# Reading a minibinder's interface with a DUF2513 protein

The target, a DUF2513 domain-containing protein from Gammaproteobacteria: MEKFNRLVALLFGTLYEEFPVPHRLDAARFLEKVIDERDEEGAFNFSEYFESTVKWLETAGYVWVVNDYTTLDGYDIEVVLSEKGLEALRQVPSSLEGSESLGERFASFAKSRTSEALSTLISIAIGSTITGATSS

The starting minibinder, 94 residues long: SPAAERRRIRRLLRRVAELQRDAQALLRAVFAWPDSGDFGGTPEDEATFQSDLRSVKRFFVALAATRDRLEAGRSPDAEAILQLVRRAIRRQAQ

The two are predicted to dock like this:
Amino acid sequence: MEKFNRLVALLFGTLYEEFPVPHRLDAARFLEKVIDERDEEGAFNFSEYFESTVKWLETAGYVWVVNDYTTLDGYDIEVVLSEKGLEALRQVPSSLEGSESLGERFASFAKSRTSEALSTLISIAIGSTITGATSS
Amino acid sequence: SPAAERRRIRRLLRRVAELQRDAQALLRAVFAWPDSGDFGGTPEDEATFQSDLRSVKRFFVALAATRDRLEAGRSPDAEAILQLVRRAIRRQAQ
Repeated sequence: MEKFNRLVALLFGTLYEEFPVPHRLDAARFLEKVIDERDEEGAFNFSEYFESTVKWLETAGYVWVVNDYTTLDGYDIEVVLSEKGLEALRQVPSSLEGSESLGERFASFAKSRTSEALSTLISIAIGSTITGATSS
Repeated sequence: SPAAERRRIRRLLRRVAELQRDAQALLRAVFAWPDSGDFGGTPEDEATFQSDLRSVKRFFVALAATRDRLEAGRSPDAEAILQLVRRAIRRQAQ
């Protein structure tokens, strides 16, 4: 769950800053921010983990996949936040300090890799979708 | 030593480049069907194409990330990652 939360936070931060322009995501650049340098199997399998995570977000309605590229130099996917994704990231949770939206917090995390309580932020943004949407 | 680490990084970057060329050759083979102009599309052929494509994507992502780490002067486990990729490329080429 920690890898998932970290990857989703990076994706949301990147996409929030670029909204509404679709962003070409380079899986290899996310790998170094998600997979420990010593985890060679995780690095080797990351393309599938990345694709699965983006596909899950698309199925859950948070993003739209615009294009999917396989080139001689690598693999890219072009993605933009959906209306549901943008709405989730515009929240300003009163339970957290400051006046920043979730999207702004994820964007700061994506840029500086600050130590954030990512599980809390992800739970606010998409927690009902992850947990099967049990209210209260 | 710093000099020894720089030599190790340069050696590993050369290995990345070699493996990238091997992966590119595999990708070209995946898309080379058909040079004769025949585009048969059985369900088995599509499944094989998608499987081969997924394998080559894995190689490219791992190699690109390893190259980026090495160019930044870091990757303590680059040798292990490159051995995994090399073995997988050789299996794919069979």

Three binder helices face the site. There the target offers acidic residues (Glu32, Glu37, Glu40, Glu48, Glu51), nonpolar ones (Ala27, Ala28, Leu31, Phe44) and a stretch of strand and loop from Thr70 to Tyr75.

Every structure and binding outcome here is computed rather than measured. Each step makes substitutions in the parent, the best binder so far, and is judged against it.

## Across the binding face

Problem: Binder Leu27 rests on target Thr70 and Leu72, and binder Val61 on target Ala27, Ala28 and Ser47. What does tryptophan in place of each do?

Solution: The modelled interaction gets weaker, and the parent stays. No reliable complex emerges. Crowding by the large rings is plausible, but neither can be singled out.

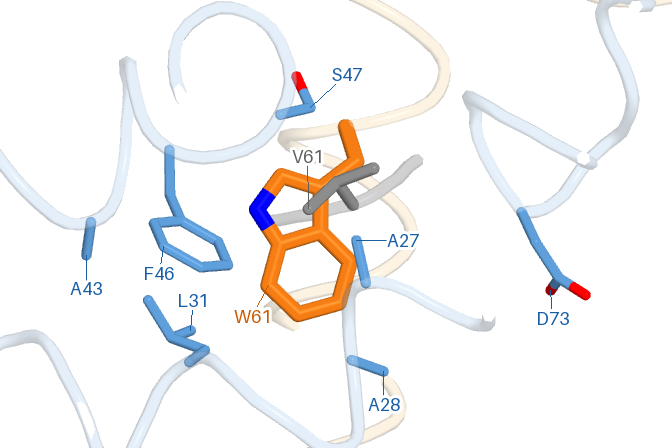
Tryptophan (orange) in place of Val61 (gray), with target residues including Ala27, Ala28 and Ser47 in blue. In every panel, a dashed line is a polar contact in that particular model; only those that persist from model to model count as bonds in the text.

Problem: Binder Arg69 hydrogen-bonds to the backbone of target Ile35 and touches target Glu37. How does asparagine in its place fare?

Solution: Predicted affinity falls. The binder's placement is uncertain, but asparagine may be too short to reach those partners.

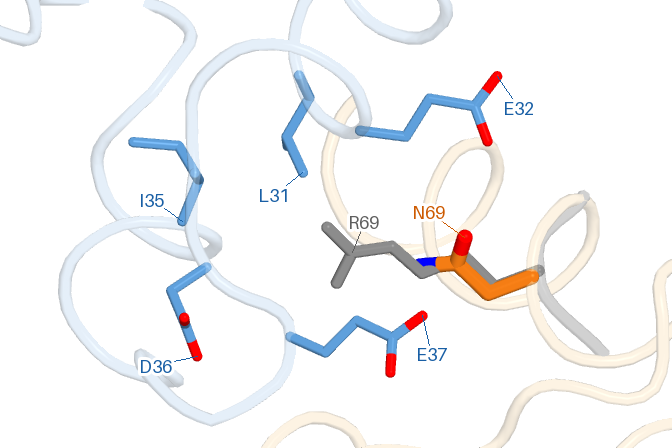
Asparagine in place of Arg69, overlaid on the parent's pose near target Ile35 and Glu37.

Problem: Binder Val61 meets target Ala27, Ala28 and Ser47, while binder Arg74 forms a salt bridge with target Glu37. What about serine in place of Val61 and lysine in place of Arg74?

Solution: The pair comes out behind in the prediction, without a dependable structure. Lost nonpolar packing or an altered salt bridge could be responsible.

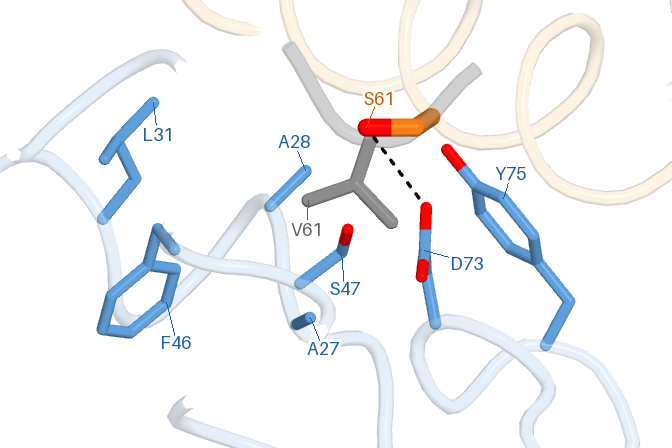
Serine in place of Val61, near target Ala27, Ala28 and Ser47.

Problem: On the third helix, binder Leu84 lies against target Glu40. What follows from alanine in its place?

Solution: This is predicted to diminish binding. The new contacts are unresolved, though a lone methyl group probably covers too little surface.

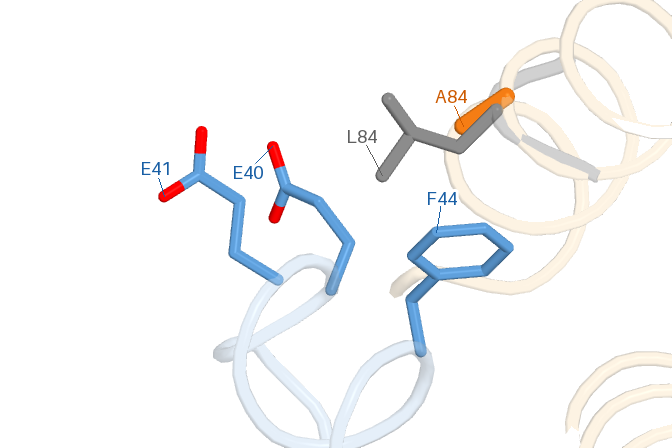
Alanine in place of Leu84, overlaid on the parent's pose near target Glu40, Glu41 and Phe44.

## Along the second helix

Problem: Binder Lys57 forms a salt bridge with target Glu51 and leans on target Thr70 and Tyr75. How does arginine in its place compare?

Solution: Predicted affinity rises sharply, and this variant becomes the parent. Arginine keeps those contacts, adding a hydrogen bond to target Thr70 and a salt bridge to target Asp68. Its broad guanidinium group can serve several partners at once, which apparently outweighs contacts lost elsewhere with target Leu72 and Asp73.

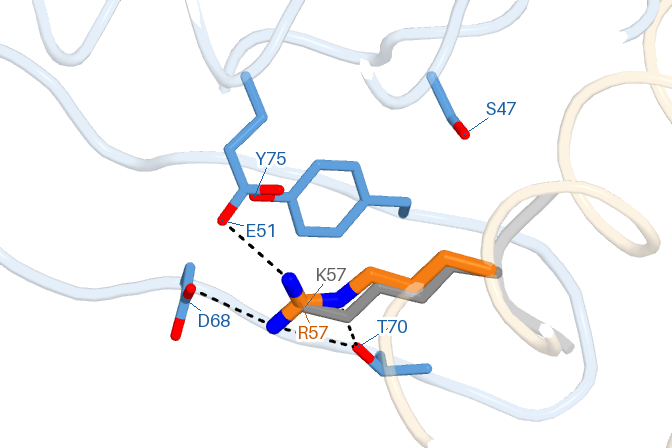
Arginine in place of Lys57, near target Glu51, Asp68, Thr70 and Tyr75.

Problem: Binder Phe60 touches target Leu72 and Gly74, and Pro76, in a binder loop, touches target Glu37. What happens with leucine in place of Phe60 and alanine in place of Pro76?

Solution: The modelled interaction gets stronger, and both substitutions carry forward. The new side chains only graze the target, and binder Arg57 loses its bridge to target Asp68. However, binder Gln24, Leu27 and Arg28 now engage target Leu72. Perhaps less bulk lets the first helix settle, though neither substitution is tested alone.

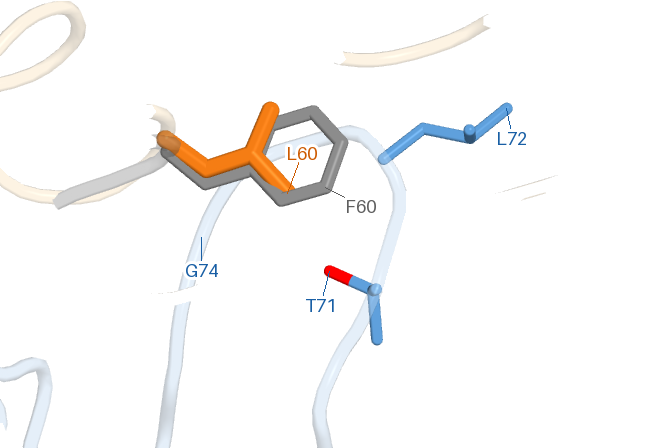
Leucine in place of Phe60, near target Thr71, Leu72 and Gly74.

Problem: Binder Leu53 sits against target Thr70. What does tyrosine in its place do?

Solution: It is predicted to be strongly deleterious. Tyrosine still meets target Thr70, but the first helix loses contacts with target Thr71 and Leu72, suggesting that the ring disturbs nearby packing.

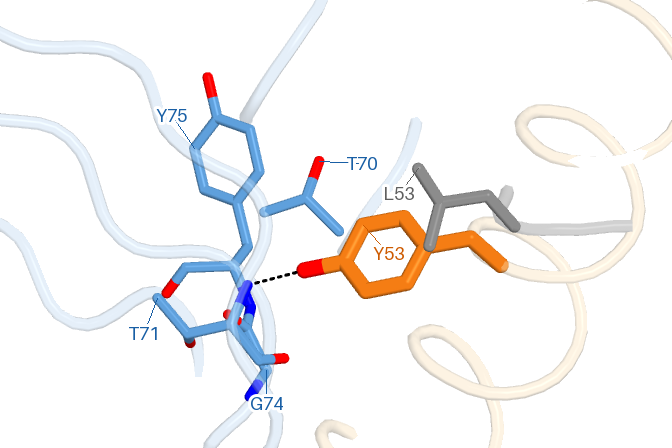
Tyrosine in place of Leu53, near target Thr70, Thr71 and Tyr75.

Problem: Binder Ala65 contacts target Ala28 and Leu31. How does isoleucine in its place fare?

Solution: Predicted affinity falls steeply. Isoleucine keeps both partners, but other contacts shift, and binder Val61 loses target Ala27. The branched side chain may wedge closely fitted helices apart.

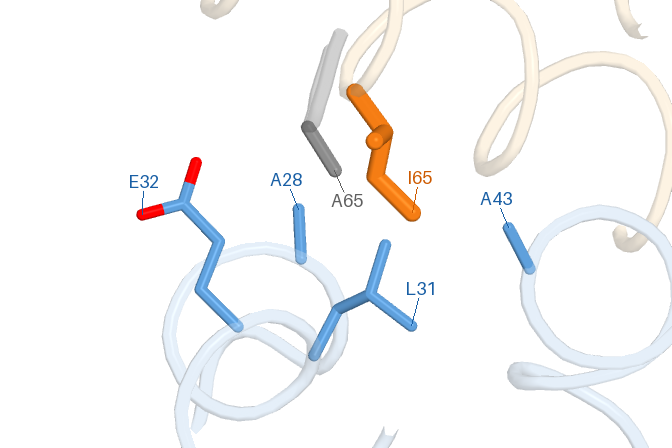
Isoleucine in place of Ala65, near target Ala28 and Leu31.

Problem: Binder Val61 now sits among target Ala27, Ala28, Ser47, Gly74 and Tyr75. What comes of isoleucine in its place?

Solution: The variant comes out far behind in the prediction. Isoleucine loses target Gly74, while binder Arg57 and Arg58 lose target Ser47 and Asn45, respectively. The pocket seems to have little room for an extra carbon.

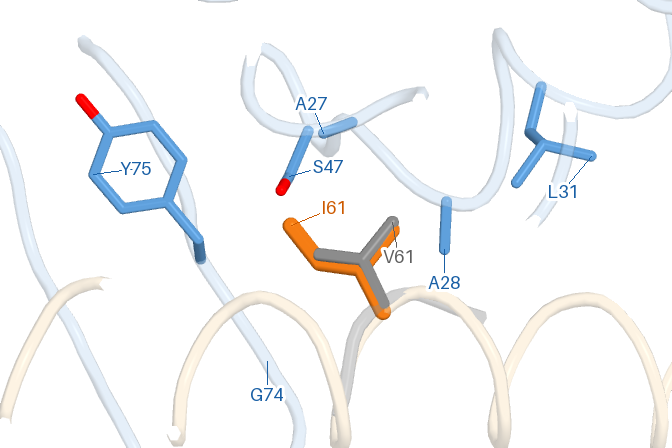
Isoleucine in place of Val61, near target Ala27, Ser47 and Gly74.

Problem: Binder Arg57 engages target Ser47, Glu51, Thr70 and Tyr75, and binder Arg69 engages target Glu32, Ile35 and Glu37. What about valine in place of Arg57 with asparagine in place of Arg69?

Solution: The modelled interaction gets much weaker, with no trustworthy arrangement to inspect. Asparagine is already unfavorable alone in an earlier parent, and valine cannot make arginine's polar bonds, so both may contribute.

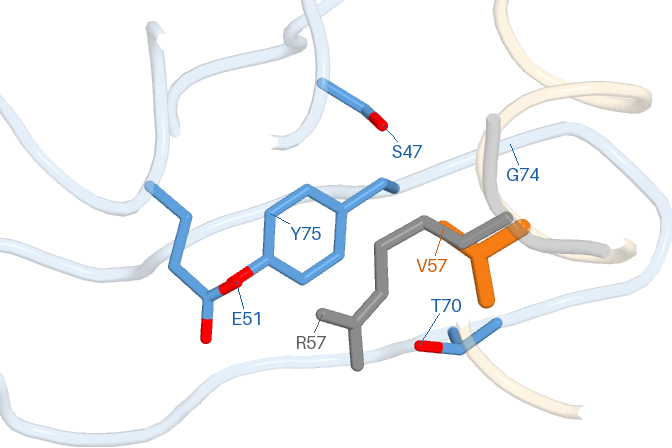
Valine in place of Arg57, overlaid on the parent's pose near target Glu51, Thr70 and Tyr75.

## Around target Glu40, Phe44 and Glu51

Problem: Binder Leu84 now touches target Glu40 and Phe44. What does arginine in its place do?

Solution: It is predicted to diminish binding greatly, and the docking becomes uncertain. Together with the alanine result, this suggests a need for nonpolar bulk despite the acidic neighbors.

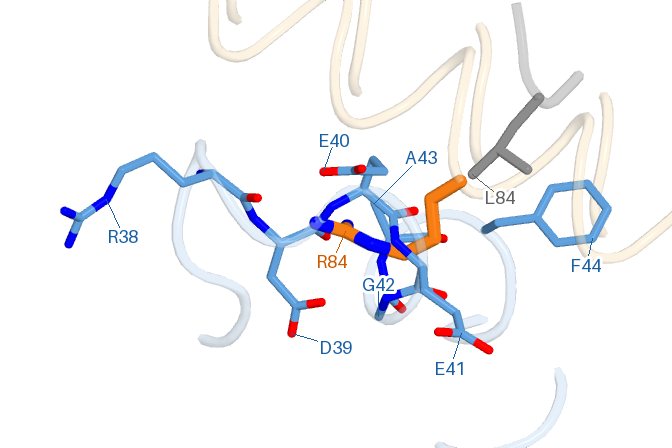
Arginine in place of Leu84, overlaid on the parent's pose near target Glu40, Glu41 and Phe44.

Problem: Binder Arg57 pairs with target Glu51 and hydrogen-bonds to target Thr70. How does threonine in its place compare?

Solution: Predicted affinity falls a long way. Threonine touches target Gly74 and Tyr75 but makes neither bond, probably for lack of reach and charge. New contacts from binder Phe31 and Arg54 do not appear to compensate.

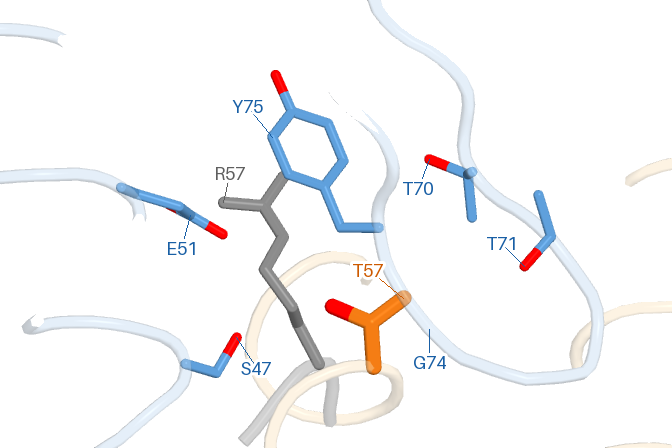
Threonine in place of Arg57, near target Glu51, Gly74 and Tyr75.

Problem: Binder Ile81 nestles against target Glu40, Ala43 and Phe44. What follows from tyrosine in its place?

Solution: This step comes out far behind in the prediction. Tyrosine loses target Phe44, and binder Arg74 loses its packing against target Glu37. A long, flat ring may fit poorly here.

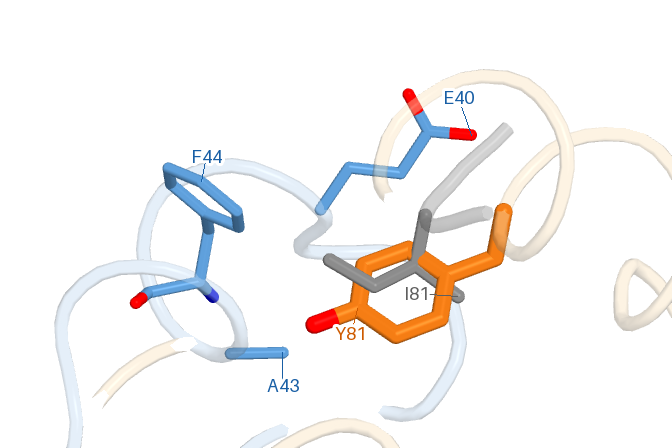
Tyrosine in place of Ile81, near target Glu40, Ala43 and Phe44.

## Around target Leu31 and Glu32

Problem: Binder Arg69 contacts target Glu32, Ile35 and Glu37, and binder Val85 rests on target Phe44. What happens with glutamate in place of Arg69 and lysine in place of Val85?

Solution: Together they are predicted to be strongly deleterious, and no convincing complex forms. Glutamate may repel the target's acids, and lysine may suit the aromatic patch poorly, but their effects cannot be separated.

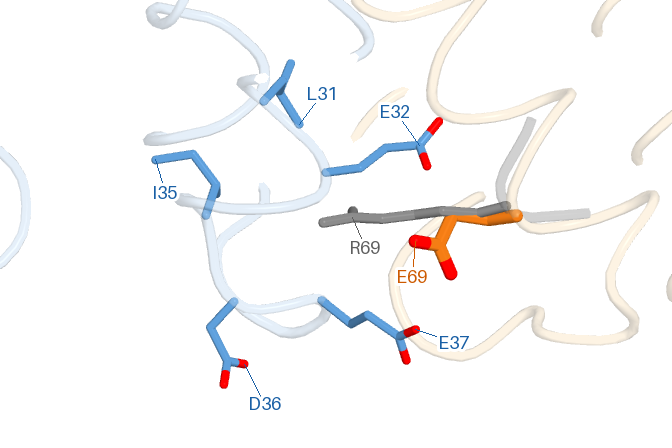
Glutamate in place of Arg69, overlaid on the parent's pose near target Glu32, Ile35 and Glu37.

Problem: The binder's own Asp68 lies near target Glu32. What does histidine in its place do?

Solution: It is predicted to boost binding and joins the parent. Histidine lies against target Arg29 and Glu32 and hydrogen-bonds to both, likely trading repulsion between like charges for useful contact.

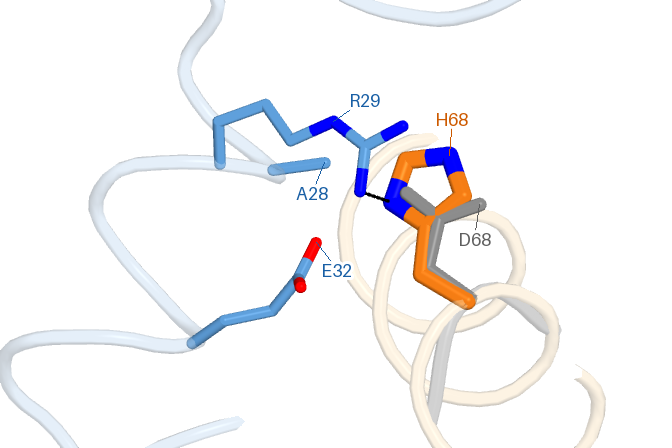
Histidine in place of binder Asp68, near target Arg29 and Glu32.

Problem: Binder Arg69 now hydrogen-bonds to the target backbone at Glu32 and Ile35, and touches target Glu37. How does tyrosine in its place fare?

Solution: The modelled interaction gets weaker. On the target, tyrosine keeps the Ile35 bond and adds contact with Leu31, but loses the Glu32 bond. Like asparagine, it lacks the positive charge that probably suits these acidic surroundings.

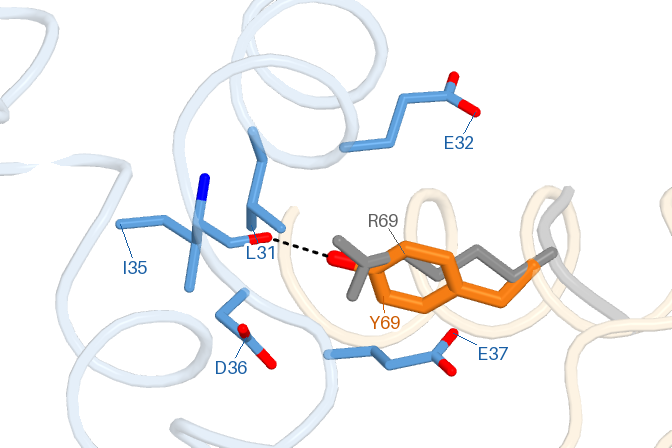
Tyrosine in place of Arg69, near target Leu31, Glu32 and Ile35.

Problem: Binder Arg57 bonds with target Glu51 and Thr70, while binder Ala65 meets target Ala28 and Leu31. What about leucine in place of Arg57 and valine in place of Ala65?

Solution: Predicted affinity falls sharply, leaving the geometry in doubt. Lost polar bonds at 57 and crowding at 65 would both fit earlier steps.

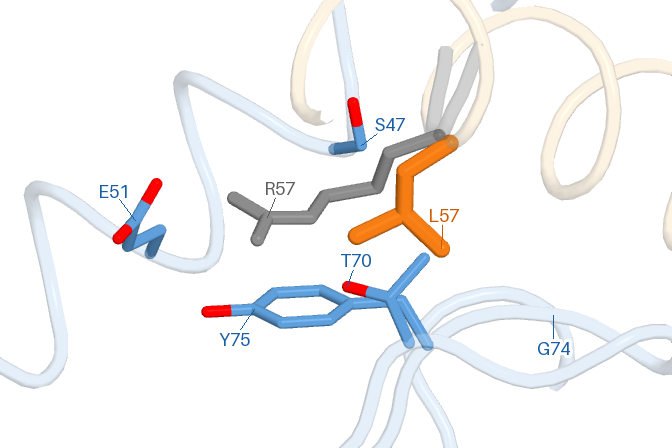
Leucine in place of Arg57, overlaid on the parent's pose near target Glu51, Thr70 and Tyr75.

## The whole interface

The best design of the series: SPAAERRRIRRLLRRVAELQRDAQALLRAVFAWPDSGDFGGTPEDEATFQSDLRSVRRFLVALAATRHRLEAGRSADAEAILQLVRRAIRRQAQ

It carries arginine in place of Lys57, leucine in place of Phe60, histidine in place of Asp68 and alanine in place of Pro76. It comes out far ahead of the start in the prediction, with a confidently modelled interface.

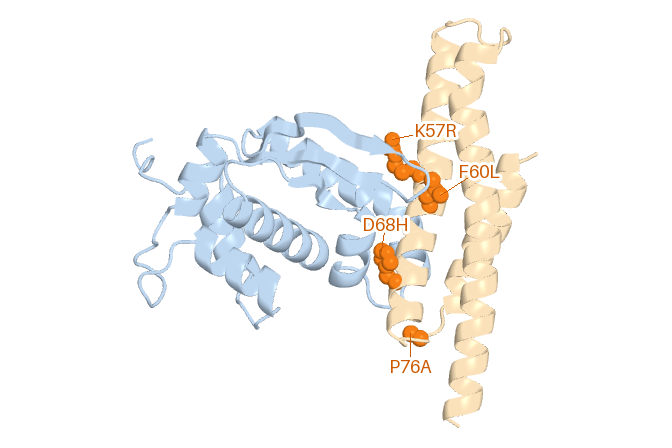
The final complex, with the target pale blue, the binder pale orange and side chains that differ from the start as orange spheres.

The predictions favor a second helix with compact nonpolar side chains at its center. Binder Val61 and Ala65 fit against target Ala27, Ala28 and Leu31, flanked by longer polar residues: Arg57 for target Glu51 and Thr70, His68 for target Arg29 and Glu32, and Arg69 for the target backbone at Glu32 and Ile35.

They also favor aliphatic side chains around this core, with binder Leu53 against target Thr70, and binder Ile81, Leu84 and Val85 over the patch formed by target Glu40 and Phe44. Binder Leu60 and Ala76 are favored as a pair, with the first helix engaging target Leu72.

On the binder, the predictions argue against extra bulk at 61 or 65, tyrosine at 53 or 81, aspartate at 68, alanine or arginine at 84, and giving up the arginine at either 57 or 69.